# Designing an antibody Fv against a TFIIS-type domain protein

The target is a TFIIS-type domain-containing protein from Christensenellaceae, and the sequence used here may be just one domain of it.

Target sequence: MANFFGKDGKQLTDEELEQAVGGLTFTEGSSFFKLMMQKKCSHCGSIEFTVDAVSQNKDTVYVRCKKCGTVYDLENK

The site combines strands and loops. Its strand residues include Phe5, Thr50, Asp52 to Val54, Tyr62 to Cys65 and Gly69 to Val71. The loops contribute Gly6, Lys7, Gly9, His43, Cys44, Ser55 and Lys66 to Cys68.

The binder is an antibody Fv of 226 residues: VH: EVQLVESGGGLMRPGGSLKLSCAASGFTVSDHHMSWVRQTPEKRLEWVAYIFLDDSYTYYADTEKGRFTISRDNAKNTLYLQLSSLKIEDTAMYYCVRLDEDTYHADYWGQGTSVTVSS VL: DIKMTQSPSSMYASLGERVTFTCKASQDVFIYVSWFQQRPGKSPKTLIYRTSTLADGVPSRFSGSGSGQDYSLTISSLEYEDMGVYFCLQERYYPPTFGGGTKLELK

The two are predicted to dock like this:
């Protein structure tokens, strides 16, 4: 399962991750939670990411692979 | 003060090989993602290769794949680009570039070293 | 590969004018655009990254904006030292790709 990191290099807890992606509560098993936790970098295979940006309307989270810097958009639909 | 000084460029014939060096000062080269970018005689900029903090991961432009090798020597604080099977199209100014470890944007560029490939 | 189109290839402007450079991506690159200045005879220098964030030491007369496929760099009041070529770069997708550049010449 994918691991998400803050700017200080420490792995975010699930609670910290939820706040970083917009402060909306989501449960394990939701489609957006599954999308984030199943993310794997298609360039290098890493499962380590940072939350790089969130769209203004908070429907899209941009994550960056920590190994190769590739950015992916993850849509909260 | 961060400095990047490239060397090793020159005039080569097609099919030749050349090793470019980038001496870094003001930082430790192994603590940063690094890259090579080239500028053609037509002034177009093209990225060439990346080496990331995990030295086992590198990325190459498709046109250079299999011909160029990026590497670094931490004891010498130096980044390298090995050019092989040179083509006329490889004629360019080659720049050493440091990348920010969080944002991956280019934060420092070297002065460049010139490579000319002609028959 | 993502094509970054900069038009025109050159511009003329007078000191003190507001100058705007544009860059169009062939697909959505969501904020991951950088701008570089290359003064005559010098290596490139990063001005802006992530669309609008000024790099260290860059004067505040430079600003960037844009979203999606359309991005711009603005010099609020042109100075003599601003002469050179300006390049955009998208970094959303591999390979990162540069625009062809716009040369700024003083009248």
């Amino acid at each position: 399962m994918a691991n998400f990191f803050g700017k200080d290099g420490k792995q975010l807890t699930d609670e910290e991750l939820e706040q970083a992606v917009g402060g909306l509560t989501f449960t394990e098993g939701s489609s957006f939670f599954k999308l984030m936790m199943q993310k794997k970098c298609s360039h290098c295979g890493s499962i380590e990411f940072t939350v790089d940006a969130v769209s203004q309307n908070k429907d899209t989270v941009y994550v960056r692979c920590k190994k190769c810097g590739t950015v992916y958009d993850l849509e909260n639909k | 003060e961060v400095q990047l000084v490239e060397s090793g460029g020159g005039l080569m014939r097609p099919g030749g090989s050349l090793k470019l060096s980038c001496a870094a000062s003001g930082f430790t080269v192994s603590d940063h993602h690094m890259s090579w970018v080239r500028q053609t005689p037509e002034k177009r900029l093209e990225w060439v290769a990346y080496i990331f903090l995990d030295d086992s991961y590198t990325y190459y432009a498709d046109t250079e794949k299999g011909r160029f090798t990026i590497s670094r020597d931490n004891a010498k604080n130096t980044l390298y680009l090995q050019l092989s099977s040179l083509k006329i199209e490889d004629t360019a100014m080659y720049y050493c570039v440091r990348l920010d470890e969080d944002t991956y944007h280019a934060d420092y560029w070297g002065q460049g070293t010139s490579v000319t490939v002609s028959s | 590969d993502i094509k970054m189109t900069q038009s025109p290839s050159s511009m003329y402007a007078s000191l003190g004018e507001r100058v705007t450079f544009t860059c169009k991506a062939s697909q959505d690159v969501f904020i991951y655009v950088s701008w570089f200045q290359q003064r005559p005879g010098k290596s490139p220098k990063t001005l802006i990254y992530r669309t609008s964030t000024l790099a260290d030491g860059v004067p505040s007369r430079f600003s960037g904006s844009g979203s999606g496929q359309d991005y711009s760099l603005t010099i609020s009041s042109l100075e003599y030292e601003d002469m050179g070529v300006y390049f955009c770069l998208q970094e959303r997708y591999y390979p990162p790709t540069f625009g062809g550049g716009t040369k700024l010449e003083l009248k």

Heavy-chain residues carry the prefix H:, light-chain residues carry L:, and unprefixed residues belong to the target. Numbering is sequential along each chain and follows no antibody scheme. All structures and outcomes are computed, with each substitution judged from a predicted interface and nothing measured. The starting design cannot be placed on the target with confidence.

## Step 1: L:30

Isoleucine in place of L:Phe30, in CDR-L1, ranks worse than the starting design. The substitution trades an aromatic ring for a smaller, branched side chain. Neither version docks reliably, so contacts cannot explain the drop.

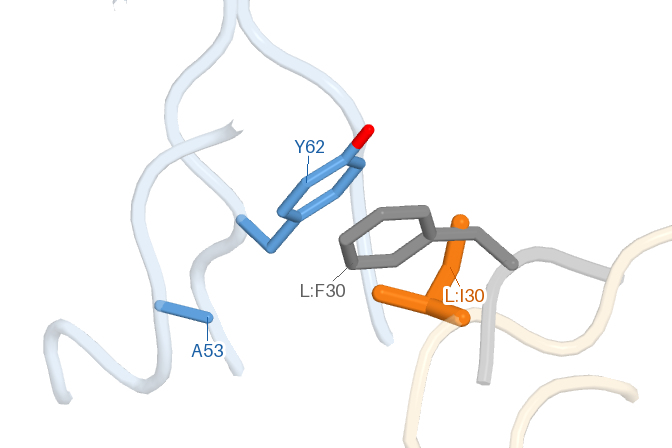
Isoleucine in place of L:Phe30 with Ala53 and Tyr62, showing the old side chain in gray, the new one in orange and target residues in blue. Throughout, dashed lines are the polar contacts of just the one model drawn; a bond that most other predictions lack is treated as absent in the text.

## Step 2: H:102 and L:96

Tyrosine in place of H:Asp102 (CDR-H3), together with threonine in place of L:Pro96 (CDR-L3), is predicted to be deleterious. One removes a negative charge and the other frees a constrained backbone. The binding mode remains undefined and their effects cannot be separated. The starting design stays.

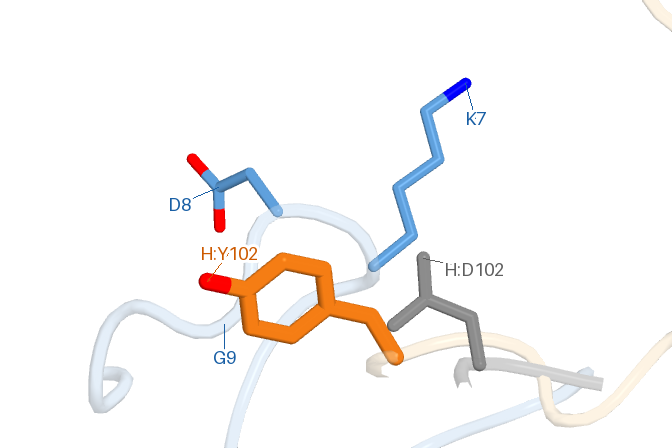
Tyrosine in place of H:Asp102, with Lys7, Asp8 and Gly9.

## Step 3: L:30 and L:91

Isoleucine in place of L:Phe30, now with aspartate in place of L:Glu91 in CDR-L3, is disfavored by the calculation. Again there is no dependable pose to interpret. Since the isoleucine ranks worse by itself, this says little about the shorter acid. Neither is kept.

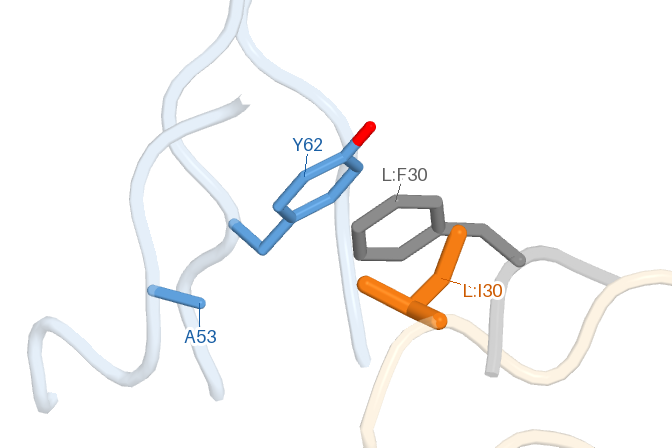
Isoleucine in place of L:Phe30, with Ala53 and Tyr62.

## Step 4: H:52

With asparagine in place of H:Phe52, in CDR-H2, the design is predicted to bind better. A defined pose appears, in which H:Asn52 forms a hydrogen bond to the backbone of Lys67. A small amide plausibly fits beside this target loop more easily than a bulky ring, and it can pair with exposed backbone. This becomes the best design so far.

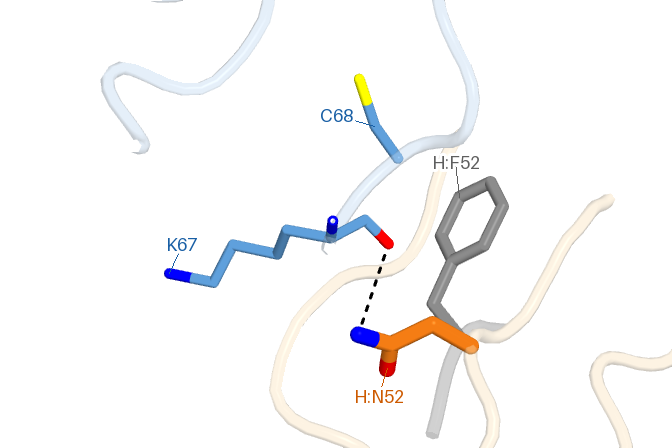
Asparagine in place of H:Phe52, with Lys67 and Cys68.

## Step 5: H:104, L:50 and L:94

Phenylalanine in place of H:Tyr104 (CDR-H3), histidine in place of L:Arg50 (CDR-L2) and lysine in place of L:Tyr94 (CDR-L3) together rank better, and all are carried forward.

H:Tyr104 lies against Arg64 and Gly69 and hydrogen-bonds to the Lys66 backbone. Phenylalanine, lacking the hydroxyl, gives up that bond but also rests against Lys66 and Cys68. L:Arg50 has a salt bridge and a backbone hydrogen bond with Asp52, whereas histidine only grazes Lys7, Asp52 and Arg64. L:Lys94 keeps the tyrosine's hydrogen bond to the Cys68 backbone while exchanging contact with His43 for Thr70.

Elsewhere, H:Asp102 gains a salt bridge with Lys66, and L:Tyr32 settles against Arg64. Closer packing around the target's basic residues may outweigh the lost bonds, but no single substitution can be credited.

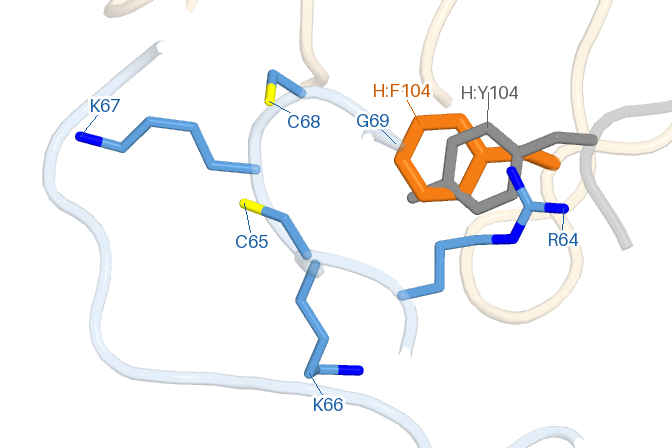
Phenylalanine in place of H:Tyr104, with the target stretch from Arg64 to Gly69.

## Step 6: L:91 and L:93

The calculation favors aspartate in place of L:Glu91 combined with phenylalanine in place of L:Tyr93, both in CDR-L3. The glutamate only brushes Arg64 and Val71, while the aspartate forms a salt bridge with Arg64. Neither aromatic residue at L:93 makes lasting contact with the target. H:His33 also gains a hydrogen bond to the Lys66 backbone.

The shorter acid may hold its charge in a better position for the arginine, although this step does not isolate it. Both substitutions join the best design so far.

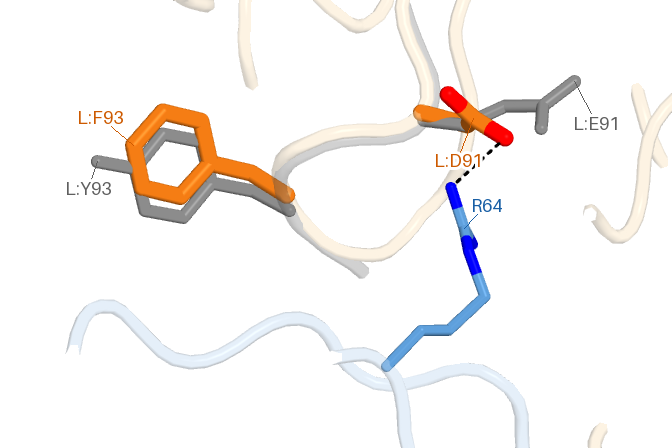
Aspartate in place of L:Glu91 and phenylalanine in place of L:Tyr93, with Arg64.

## Step 7: H:52

Phenylalanine in place of H:Asn52 is predicted to bind far worse. The asparagine now nestles against Lys67, and with the ring restored the complex loses its defined pose. Even the substitutions adopted since step 4 do not compensate, which suggests that this spot has little room for an aromatic group. Asparagine stays.

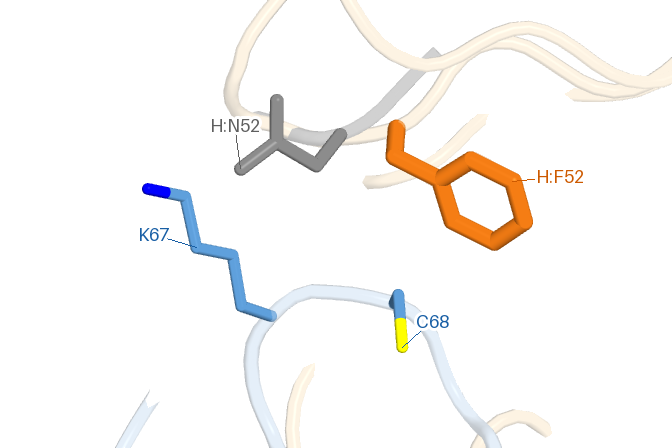
Phenylalanine in place of H:Asn52, with Lys67 and Cys68.

## Step 8: H:52

Glutamine in place of H:Asn52 ranks worse. It keeps the contact with Lys67, and H:Ser56 even gains a hydrogen bond to that lysine, so the contacts do not explain the decline. Glutamine is the same amide on a longer, more flexible arm, so compactness may matter here as well as polarity. It is not adopted.

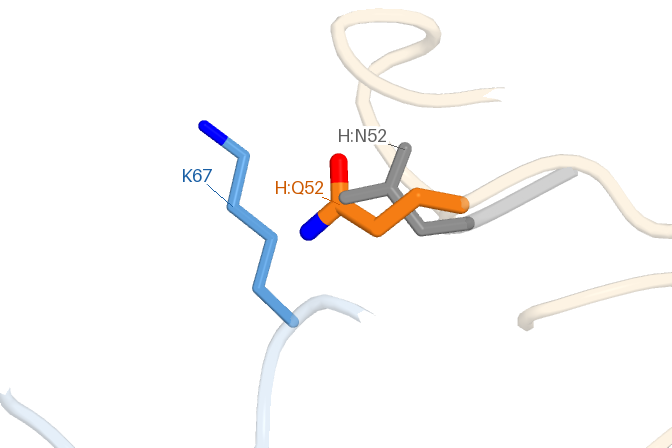
Glutamine in place of H:Asn52, with Lys67.

## Step 9: H:33 and H:104

Glutamate in place of H:His33 (CDR-H1), with isoleucine in place of H:Phe104, is predicted to be strongly deleterious. Beforehand, the histidine bonds to the Lys66 backbone and the phenylalanine covers Arg64, Lys66, Cys68 and Gly69. Afterward, no reliable pose remains.

Glutamate cannot ordinarily donate a hydrogen bond as histidine can, and isoleucine lacks a broad, flat face. Either loss could be responsible, and both original residues stay.

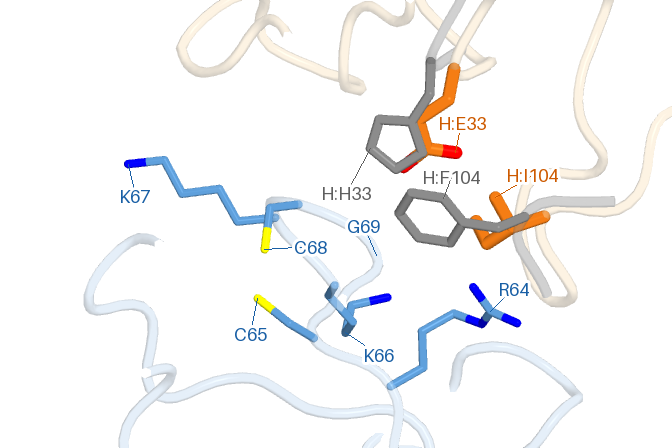
Isoleucine in place of H:Phe104 and glutamate in place of H:His33, with Arg64 through Gly69.

## Step 10: H:57 and L:31

Tryptophan in place of H:Tyr57 (CDR-H2) and leucine in place of L:Ile31 (CDR-L1) together rank far worse and are dropped. The tyrosine sits against Cys44, Lys67 and Cys68, while the isoleucine only skims Asp52 and Ala53. The variant can no longer be docked with confidence. Crowding by the larger tryptophan is a reasonable guess, but the leucine cannot be ruled out.

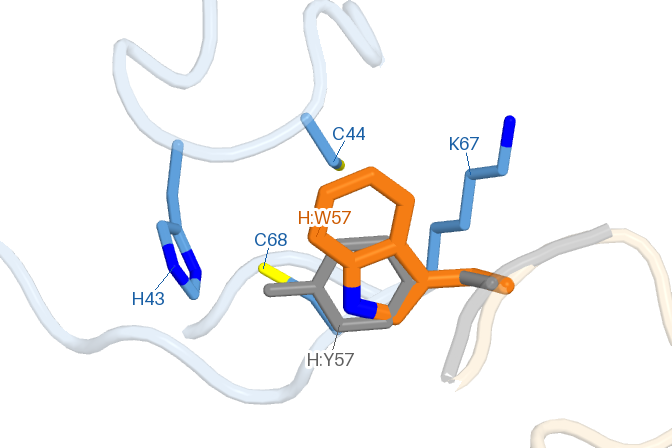
Tryptophan in place of H:Tyr57, with His43, Cys44, Lys67 and Cys68.

## Step 11: H:102

Tyrosine in place of H:Asp102, on its own, is predicted to be beneficial and is carried forward. The aspartate's salt bridge with Lys66 gives way to contacts with Phe5, Lys7, Gly9 and Lys66, plus a backbone hydrogen bond to Thr50. Neighboring H:Glu101 takes over the salt bridge, and L:His50 closes against Lys7 and Asp52.

The design thus appears to reach the target's N-terminal segment without leaving Lys66 unpaired. The same tyrosine is part of the disfavored pair in step 2, where it has a partner substitution and a different background.

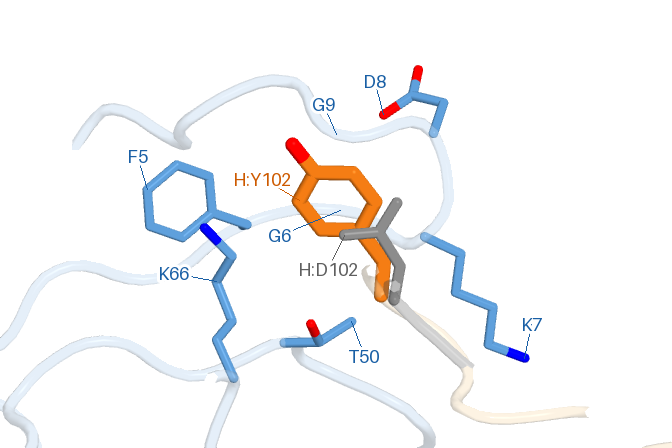
Tyrosine in place of H:Asp102, with Phe5 through Gly9, Thr50 and Lys66.

## Step 12: L:30 and L:50

Isoleucine in place of L:Phe30, with arginine in place of L:His50, is predicted to be about neutral. The isoleucine keeps Tyr62 but loses the ring's contacts with Ala53 and Ser55. The arginine forms a salt bridge with Asp52, but gives up the histidine's hydrogen bond and packing with Lys7 and brings a positive charge close to Arg64.

H:Tyr102 loses Phe5 and Lys7, and its hydrogen bond to Thr50 becomes simple packing. L:Asp91 adds a backbone hydrogen bond to Arg64. Gains and losses seem to cancel, and the best design so far is unchanged.

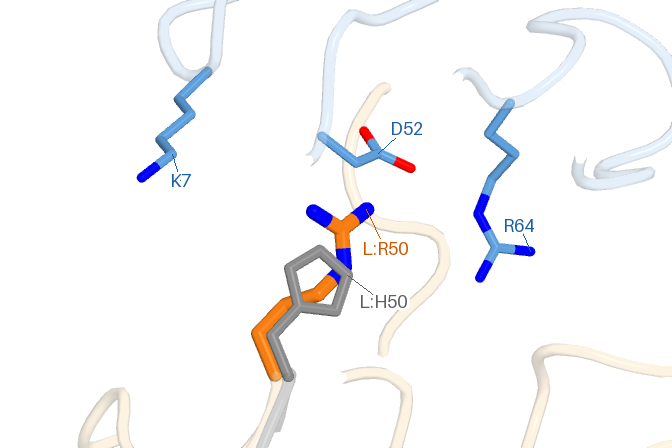
Arginine in place of L:His50, with Lys7, Asp52 and Arg64.

## Step 13: H:52 and L:50

The calculation strongly disfavors phenylalanine in place of H:Asn52 combined with arginine in place of L:His50. The asparagine's contact with Lys67 and the histidine's contacts with Lys7 and Asp52 give way to an uncertain pose. Phenylalanine is the likelier cause, since it has this effect alone in step 7, whereas the arginine is tolerated in step 12. Neither is kept.

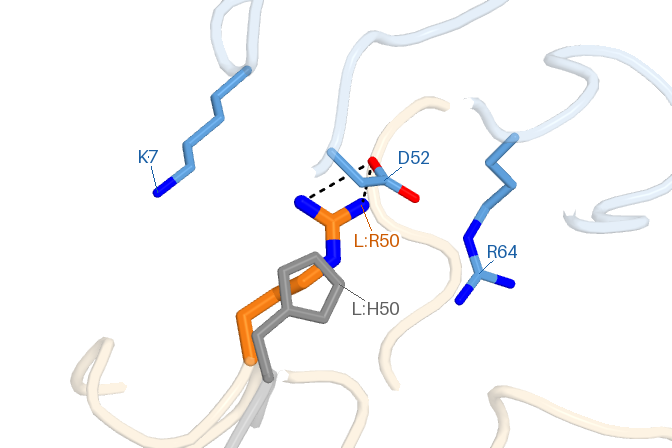
Arginine in place of L:His50, with Lys7, Asp52 and Arg64.

## Step 14: L:31

With tyrosine in place of L:Ile31, the design is predicted to bind worse. Glancing contact with Asp52 and Ala53 becomes equally light contact with Gln56, and L:Phe30 loses Ala53. New backbone hydrogen bonds, from H:Thr103 to Arg64 and from L:Arg92 to Val71, do not rescue the ranking. The larger ring may shift CDR-L1 while finding little surface of its own. Isoleucine stays.

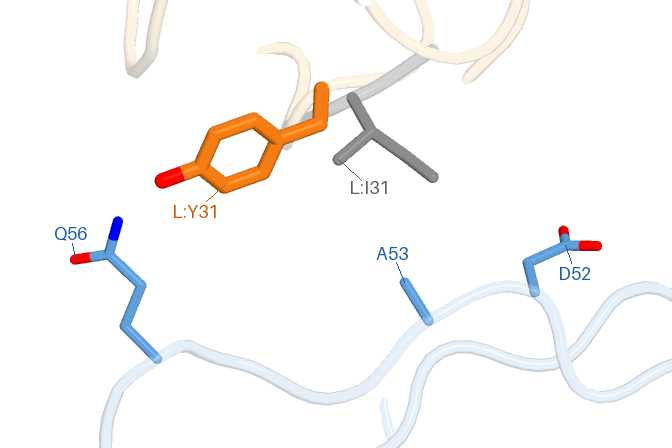
Tyrosine in place of L:Ile31, with Asp52, Ala53 and Gln56.

## Step 15: H:102 and H:103

Glutamate in place of H:Tyr102 and serine in place of H:Thr103, both in CDR-H3, rank about the same as the best design so far. The glutamate still reaches Lys7 and Gly9 and forms a salt bridge with Lys66, but lacks the tyrosine's contacts with Phe5 and Thr50. The threonine rests against Lys7, whereas the serine only grazes Arg64. L:His50 loses its hold on Lys7 and Asp52.

Charge pairing may offset the lost packing, so reach could matter more than aromaticity at H:102. The pair is not adopted.

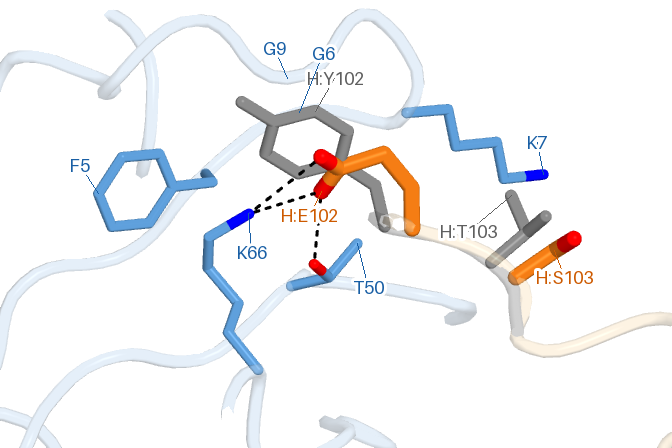
Glutamate in place of H:Tyr102 and serine in place of H:Thr103, with Phe5, Lys7, Gly9, Thr50 and Lys66.

## The resulting design

The best design overall comes from step 11: VH: EVQLVESGGGLMRPGGSLKLSCAASGFTVSDHHMSWVRQTPEKRLEWVAYINLDDSYTYYADTEKGRFTISRDNAKNTLYLQLSSLKIEDTAMYYCVRLDEYTFHADYWGQGTSVTVSS VL: DIKMTQSPSSMYASLGERVTFTCKASQDVFIYVSWFQQRPGKSPKTLIYHTSTLADGVPSRFSGSGSGQDYSLTISSLEYEDMGVYFCLQDRFKPPTFGGGTKLELK

It differs from the start by H:Asn52, H:Tyr102, H:Phe104, L:His50, L:Asp91, L:Phe93 and L:Lys94. It ranks far better than the starting design, although its predicted interface is only moderately confident.

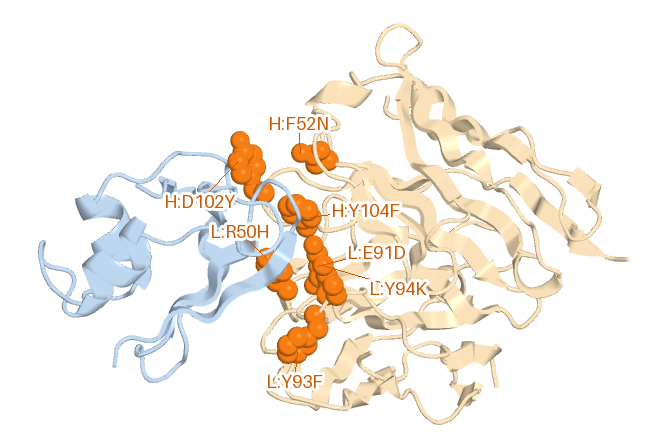
The final complex, with the target in pale blue, the binder in pale orange and the side chains that differ from the start as orange spheres.

## What this target wants from a binder

The predictions favor a binder that encloses the stretch from Arg64 to Val71. The clearest preference is for a compact polar residue at H:52, beside Lys67, where asparagine outranks both glutamine and phenylalanine. H:His33, H:Tyr50 and L:Lys94 hydrogen-bond to the backbone of Lys66, Lys67 and Cys68, respectively. Acids meet the target's positive charges, with L:Asp91 at Arg64 and H:Glu101 at Lys66.

Aromatic rings supply much of the modelled packing: H:Phe104 over Arg64 and the adjoining loop, H:Tyr57 by Cys44 and Cys68, and L:Phe30 and L:Tyr32 around Tyr62. At H:102, the predictions favor a side chain that reaches Lys7 and Gly9, either tyrosine or, alongside H:Ser103, glutamate. L:50, near Asp52, accepts histidine or, alongside L:Ile30, arginine.

The calculation argues against phenylalanine at H:52 above all, and against glutamine there or tyrosine at L:31. It also strongly disfavors H:Glu33 with H:Ile104, and H:Trp57 with L:Leu31, though these are judged only as pairs.